The binding site on the copper chaperone PCu(A)C from Nocardioidaceae mixes strands and loops, with greasy side chains lying beside charged ones. A nanobody must cover the nonpolar surface without leaving polar groups buried and unpaired.

Target sequence: MKAVLLLADAAEVTNGKVSSLGAGWSVTATPTPPMALVAVIDVPWDQTNQKHQLVIELRDADGRAVSFQRGPEGQPLPALHVEAEFEVGRPPGVPAGTPMRHQLAIALAGGVPLAAGEKYEFHLTIDGEDMDSWLATFLVRP

Starting nanobody: QVQLVETGGGLVQPGGSLRLSCTASGFTFSKKGMTWYRQAPGKQRELVAVIWNIPSATNYTDSVRGRFTISRDNTKNMVYLQMNSLKPEDTAVYYCNVWMSDSWGQGTQVTVSS

Predicted structure:
């Protein structure tokens, strides 16, 4: 899989295309403003017509999942943790061997109380695998 | 004004099932993440499940994973929580909400007792 994860002020997927405003920022405020996660995934032809799993998770500078809420056993919950299933098909007229693209846009309401002056990253995994090029890293202003 | 109405709570024996419903209005429902929270007596409110604006995108607290299922119907502005294999520790008032919102409804009581 090849993928890109971007931060935007807003985004949606319409008619198989991403529409976004303010995409590509890497510095934000706390509490966070409203934002969107945009993922664009190229699925190799031999992996089309089957289900795939993705996870997007916010992590701090130490690589630990960020949580500001606790579960019933007193354990932290990741505040920004997305699990999703996706599948891409094989449209008529597309030659075999052509990678097929999947896009998603996750809307995140503002108000997340991140630590000022700290770095964070959204970490993407697909079918349990990750790559450094799939990270979306940002700084929260001091 | 965000308005949230939770229904479907009740008394159930351990191992039983309930389906909670939440009717939402006052915002563009299909563009918002939705949550279920619960609050047991004397405890802080805690996140149970989230469903993002894409209905296949979810997450759960570990204590309910595999037993509870969150879903949504964007045509009816409804979010659901299917609760299976209920345990006494699931006893709480359950609330739906928009993700990160401070607006709360009355909730619906779930009591798991033999």
């Amino acid at each position: 899989m090849k993928a890109v994860l971007l931060l935007a002020d807003a985004a949606e997927v319409t008619n198989g295309k991403v529409s976004s405003l303010g995409a590509g920022w890497s510095v934000t405020a706390t509490p966070t403003p409203p934002m969107a996660l945009v993922a664009v995934i190229d699925v190799p032809w031999d992996q089309t017509n089957q289900k795939h799993q993705l996870v997007i998770e916010l992590r701090d500078a130490d690589g630990r999942a960020v949580s500001f809420q606790r579960g019933p056993e007193g354990q932290p919950l990741p505040a920004l943790h997305v699990e999703a299933e996706f599948e891409v098909g094989r449209p008529p007229g597309v030659p075999a061997g052509t990678p097929m693209r999947h896009q998603l846009a996750i809307a995140l309401a503002g108000g997340v109380p991140l630590a000022a002056g700290e770095k964070y990253e959204f970490h993407l995994t697909i079918d349990g695998e990750d790559m450094d090029s799939w990270l979306a890293t940002f700084l929260v202003r001091p | 004004q965000v308005q949230l109405v939770e229904t479907g709570g009740g008394l159930v024996q351990p191992g039983g099932s309930l389906r909670l419903s939440c009717t939402a209005s006052g915002f563009t429902f299909s563009k918002k993440g939705m949550t279920w929270y619960r609050q047991a007596p004397g405890k802080q409110r805690e996140l149970v499940a989230v469903i993002w604006n894409i209905p296949s995108a979810t997450n759960y607290t570990d204590s309910v994973r595999g037993r509870f299922t969150i879903s949504r119907d964007n045509t009816k502005n409804m979010v659901y929580l299917q609760m299976n294999s209920l345990k006494p520790e699931d006893t709480a008032v359950y609330y739906c909400n928009v993700w990160m919102s401070d607006s709360w409804g009355q909730g619906t009581q779930v009591t798991v007792s033999s």

Every structure and outcome here is computed, with each mutation judged from a predicted interface rather than an experiment. Numbering runs sequentially along each chain, not by an antibody scheme. Each candidate is made from the best design so far, called the reference.

## Candidate 1

Problem: In CDR3, W99 lies against the target's L80, L108 and A109, and M100 against its G111 and V112. What follows from W99M with M100V?

Solution: The pair is predicted to impair binding. M99 rests on target P78 and V100 on A109, while the nanobody's Y37 reaches target P76. Losing the broad ring may matter, but neither mutation is tested alone.

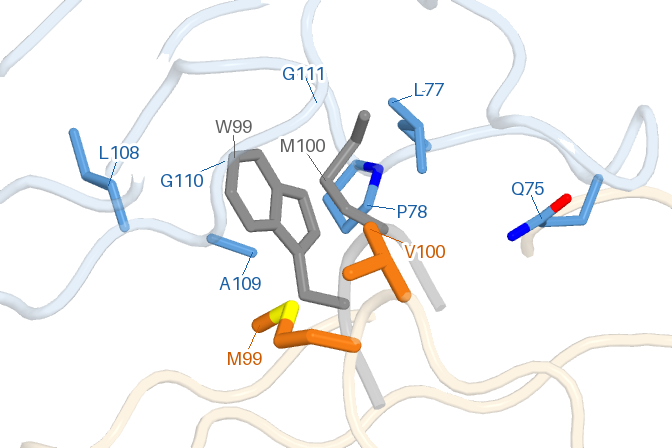
W99M and M100V near target P78, L108 and A109, with old side chains gray, new ones orange and target residues blue. The close-ups each come from a single predicted structure, whose polar contacts are dashed; a bond that most other predictions lack is treated as absent in the text.

## Candidate 2

Problem: T58 in CDR2 shares a backbone-to-backbone hydrogen bond with target E83. How does T58I fare?

Solution: The calculation strongly disfavors it and finds no reliable pose. A backbone bond does not explain this, though a wholly nonpolar side chain may be a poor neighbor for glutamate.

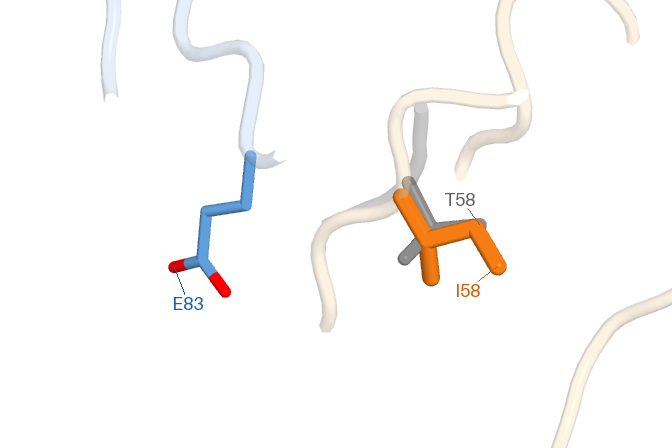
T58I beside target E83, overlaid on the earlier pose.

## Candidate 3

Problem: A57 grazes the target's V82, E83, A84 and I106. What does A57G do?

Solution: This candidate is expected to be a much weaker binder, and its placement is uncertain. Glycine may loosen CDR2, besides removing a methyl group from a nonpolar patch.

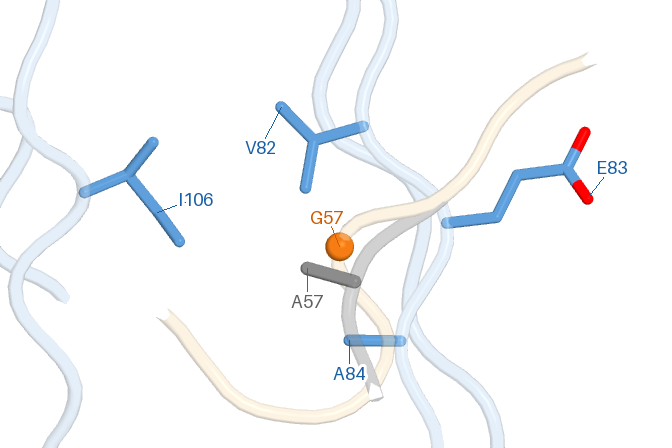
A57G with target V82, E83, A84 and I106, overlaid on the earlier pose.

## Candidate 4

Problem: I54 sits against target L104, A105 and I106, while S56 brushes target E83, A84 and E85. What about I54Q with S56F?

Solution: Predicted binding suffers greatly, and no dependable pose emerges. Phenylalanine might crowd the acidic strand, but the two effects cannot be separated.

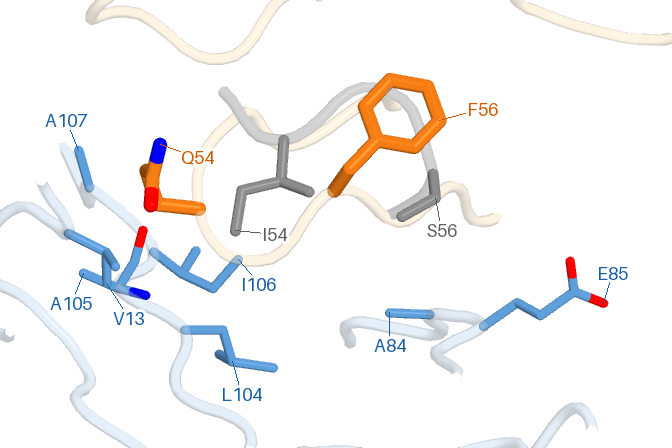
I54Q and S56F near target A84, E85 and L104 to A107, overlaid on the earlier pose.

## Candidate 5

Problem: N53 hydrogen-bonds to the target backbone at A105 and A107 and presses against I106 and A107. What is the effect of N53G?

Solution: It is heavily disfavored by the calculation, leaving the docking unresolved. Asparagine's amide can both donate and accept hydrogen bonds, so removing it probably leaves that strand without a partner.

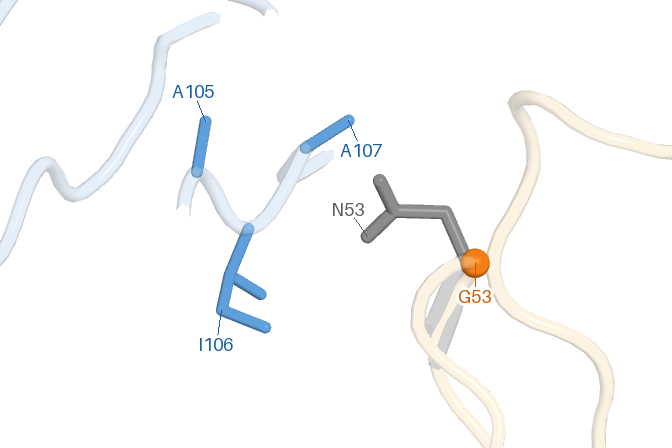
N53G with target A105, I106 and A107, overlaid on the earlier pose.

## Candidate 6

Problem: I54 contacts target L104 to I106, A57 skims target V82 to A84 and I106, and W99 covers target L80, L108 and A109. How do I54T, A57G and W99L fare together?

Solution: A far weaker binder is expected, with no trustworthy pose. A57G alone has a similar effect, so little is learned about the other two.

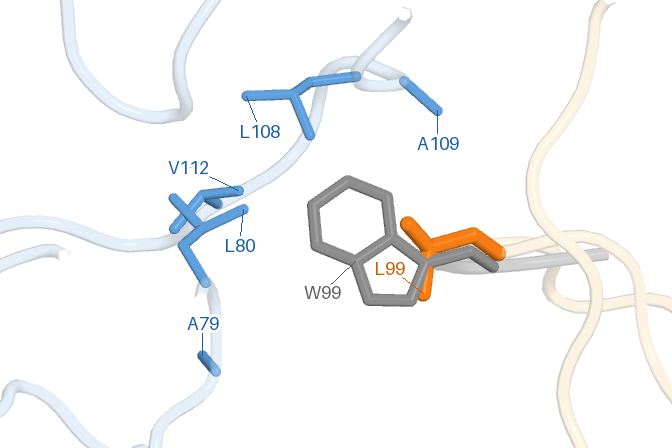
W99L near target L80, L108 and A109, overlaid on the earlier pose.

## Candidate 7

Problem: N53 bonds to the backbone of target A105 and A107, beside I106. What happens with N53F?

Solution: The mutation is predicted to impair binding severely, and the complex cannot be placed reliably. Since glycine and phenylalanine both fare badly, the missing amide is a likelier cause than size.

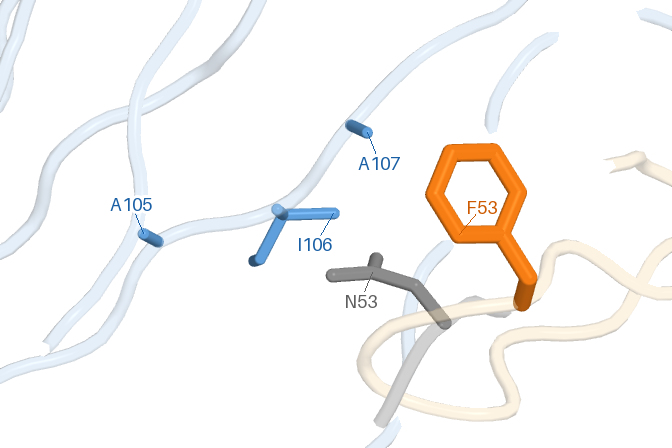
N53F beside target A105, I106 and A107.

## Candidate 8

Problem: N53 holds the target backbone at A105 and A107, and W99 meets target L80, L108 and A109. What do N53V and W99I bring?

Solution: The calculation disfavors them by a wide margin and settles on no pose. Valine also lacks the amide, although W99I may share the blame.

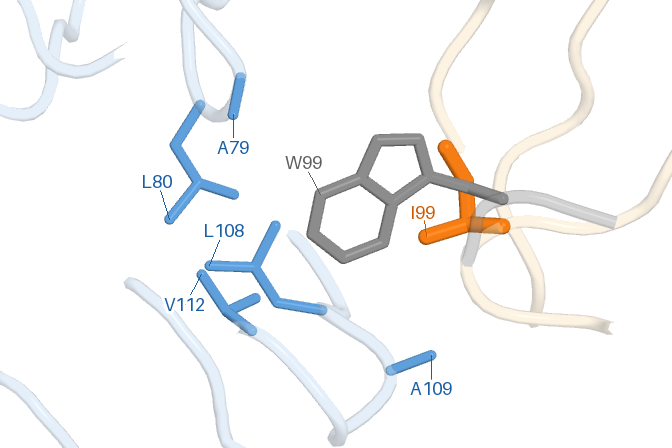
W99I near target L80, L108 and A109, overlaid on the earlier pose.

## Candidate 9

Problem: I54 leans on target L104 to I106, T58 pairs with the backbone of target E83, and W99 lies on target L80, L108 and A109. What comes of I54S, T58H and W99Y?

Solution: The combination is predicted to improve binding, and all three mutations enter the reference. S54 only grazes the old contacts, H58 keeps the backbone bond and adds packing against E83, and Y99 rests on target P78. The nanobody's M100 also reaches target A109. Histidine may suit the glutamate, and aromatic rings often stack well on proline, but no single mutation can be credited.

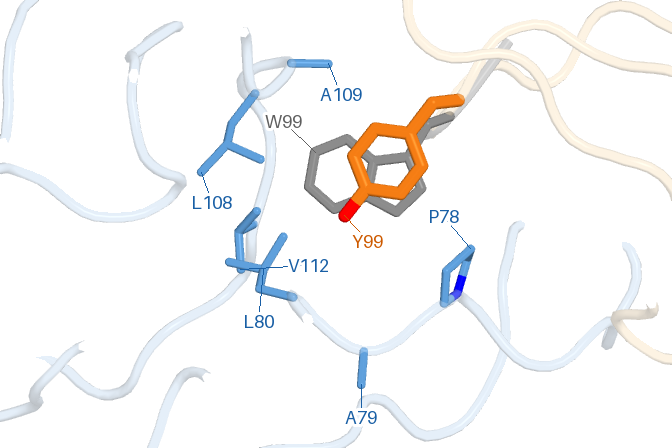
W99Y among target P78, L80, L108 and A109.

## Candidate 10

Problem: W52 nestles against target V82, I106 and L108. How does W52S compare?

Solution: Expect a much weaker binder, for which no convincing pose appears. Serine is probably too small and polar to cover this hydrophobic cluster.

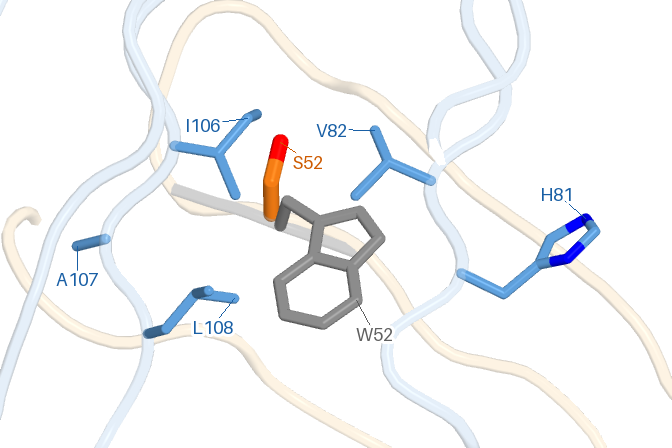
W52S facing target V82, I106 and L108, overlaid on the earlier pose.

## Candidate 11

Problem: S54 makes only light contact with target L104, A105 and I106. What does S54D change?

Solution: The calculation favors it, so D54 joins the reference. Aspartate packs against L104, and the nanobody's W52 regains a hydrogen bond to the backbone of target H81 that the starting design has. No charged partner explains the gain; aspartate may instead steady the CDR2 loop.

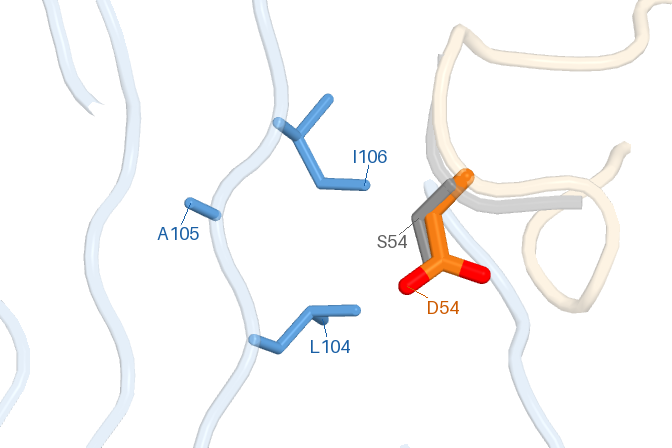
S54D beside target L104, A105 and I106.

## Candidate 12

Problem: T35 grazes target P78, V50 sits against it, and S101 has no consistent target contact. What results from T35K, V50T and S101L?

Solution: Together they are predicted to impair binding sharply. The pose shifts, and none of the new residues keeps steady contact. The nanobody's Y37 and W52 lose hydrogen bonds to the target backbone at P76 and H81, and its L47 leaves P78. Added charge and polarity near the proline may be responsible.

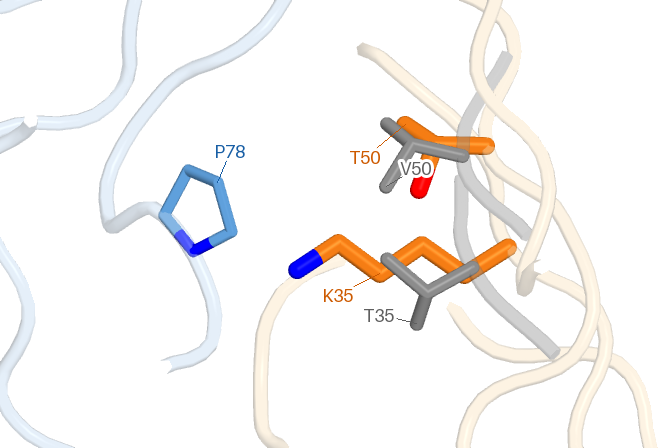
T35K and V50T with target P78.

## Candidate 13

Problem: W52 bonds to the backbone of target H81 and covers V82, I106 and L108, while M100 touches target L77, A109, G111 and V112. How do W52Y and M100G fare?

Solution: This candidate is expected to be a much stronger binder and becomes the reference. Y52 keeps tryptophan's contacts and also packs against H81, while G100 just brushes target P78 and A109. The nanobody's Y99 gains a hydrogen bond to the backbone of target A79, V50 meets A79, and A57 settles on I106. In exchange, Y37 loses its bond to P76, L47 leaves P78, and Y99 leaves L80. Smaller residues may let both loops seat better, though their shares are unknown.

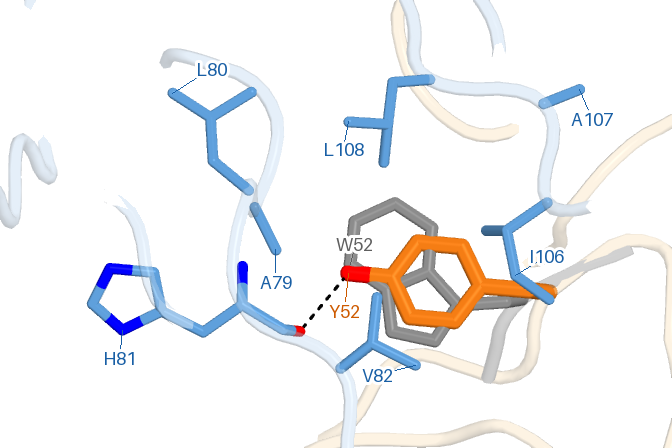
W52Y among target H81, V82, I106 and L108.

## Candidate 14

Problem: G100 lightly touches target P78 and A109. What is the effect of G100T?

Solution: It is disfavored by the calculation. T100 finds no steady contact, and its neighbor Y99 reaches target L77 but loses its bond to A79 and its packing on A79 and L108. Glycine may permit a loop shape that positions Y99 well.

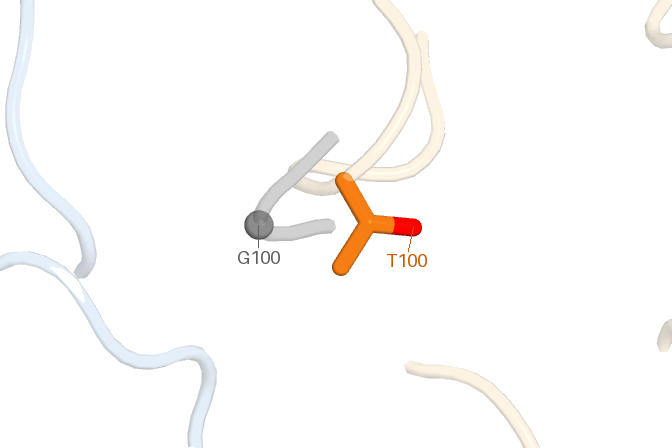
G100T, with the old binder overlaid on the new pose and no target residue near enough to draw.

## Candidate 15

Problem: Y52 engages target H81, V82, I106 and L108, A57 rests on target I106, and G100 skims target P78 and A109. What follows from Y52H, A57R and G100M?

Solution: Predicted binding falls steeply, and the pose is undetermined. Histidine offers less nonpolar surface, arginine may crowd I106, and methionine could reshape CDR3; any of these might contribute.

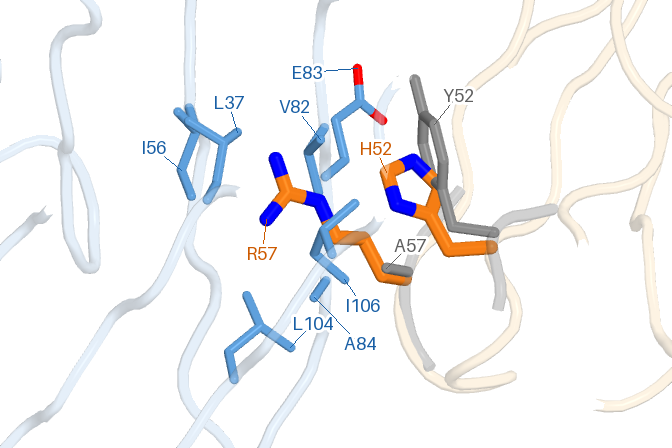
Y52H and A57R near target V82, E83 and I106, overlaid on the earlier pose.

## What the target asks of a binder

Candidate 13 is the best design, carrying W52Y, I54D, T58H, W99Y and M100G. It is expected to bind much more strongly than the start, and its interface is predicted with confidence.

Final nanobody: QVQLVETGGGLVQPGGSLRLSCTASGFTFSKKGMTWYRQAPGKQRELVAVIYNDPSAHNYTDSVRGRFTISRDNTKNMVYLQMNSLKPEDTAVYYCNVYGSDSWGQGTQVTVSS

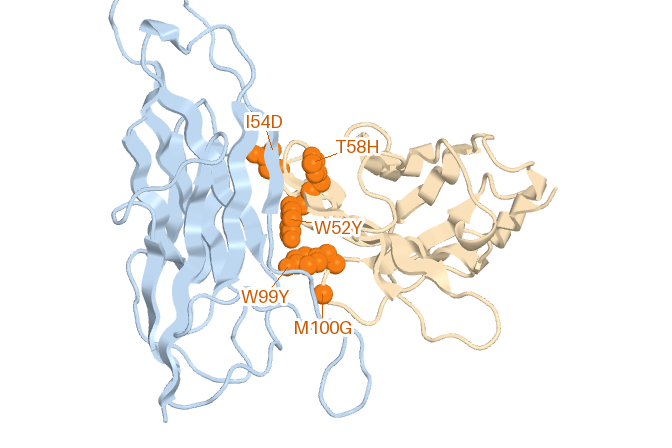
The final complex, with the target pale blue, the nanobody pale orange and side chains that differ from the start as orange spheres.

In CDR2, the predictions favor a large aromatic at 52 to cover target V82, I106 and L108 and bond to the H81 backbone. They favor asparagine at 53 for the backbone of target A105 and A107, aspartate over serine at 54, and alanine at 57 against target I106. Histidine at 58 fits beside target E83, which also forms a salt bridge with the nanobody's R65.

In CDR3, they favor tyrosine at 99, lying on target P78, A79, L108 and A109 and bonding to the backbone of both alanines, with glycine at 100. The framework adds Y37 and W104 against target P76, and hydrogen bonds from Q44 and R45 to target R70.

The calculations argue against serine at 52, losing the amide at 53, glycine at 57, isoleucine at 58 and threonine at 100. Aliphatic residues at 99 and added polarity near target P78 also look unfavorable, though both appear only alongside other mutations.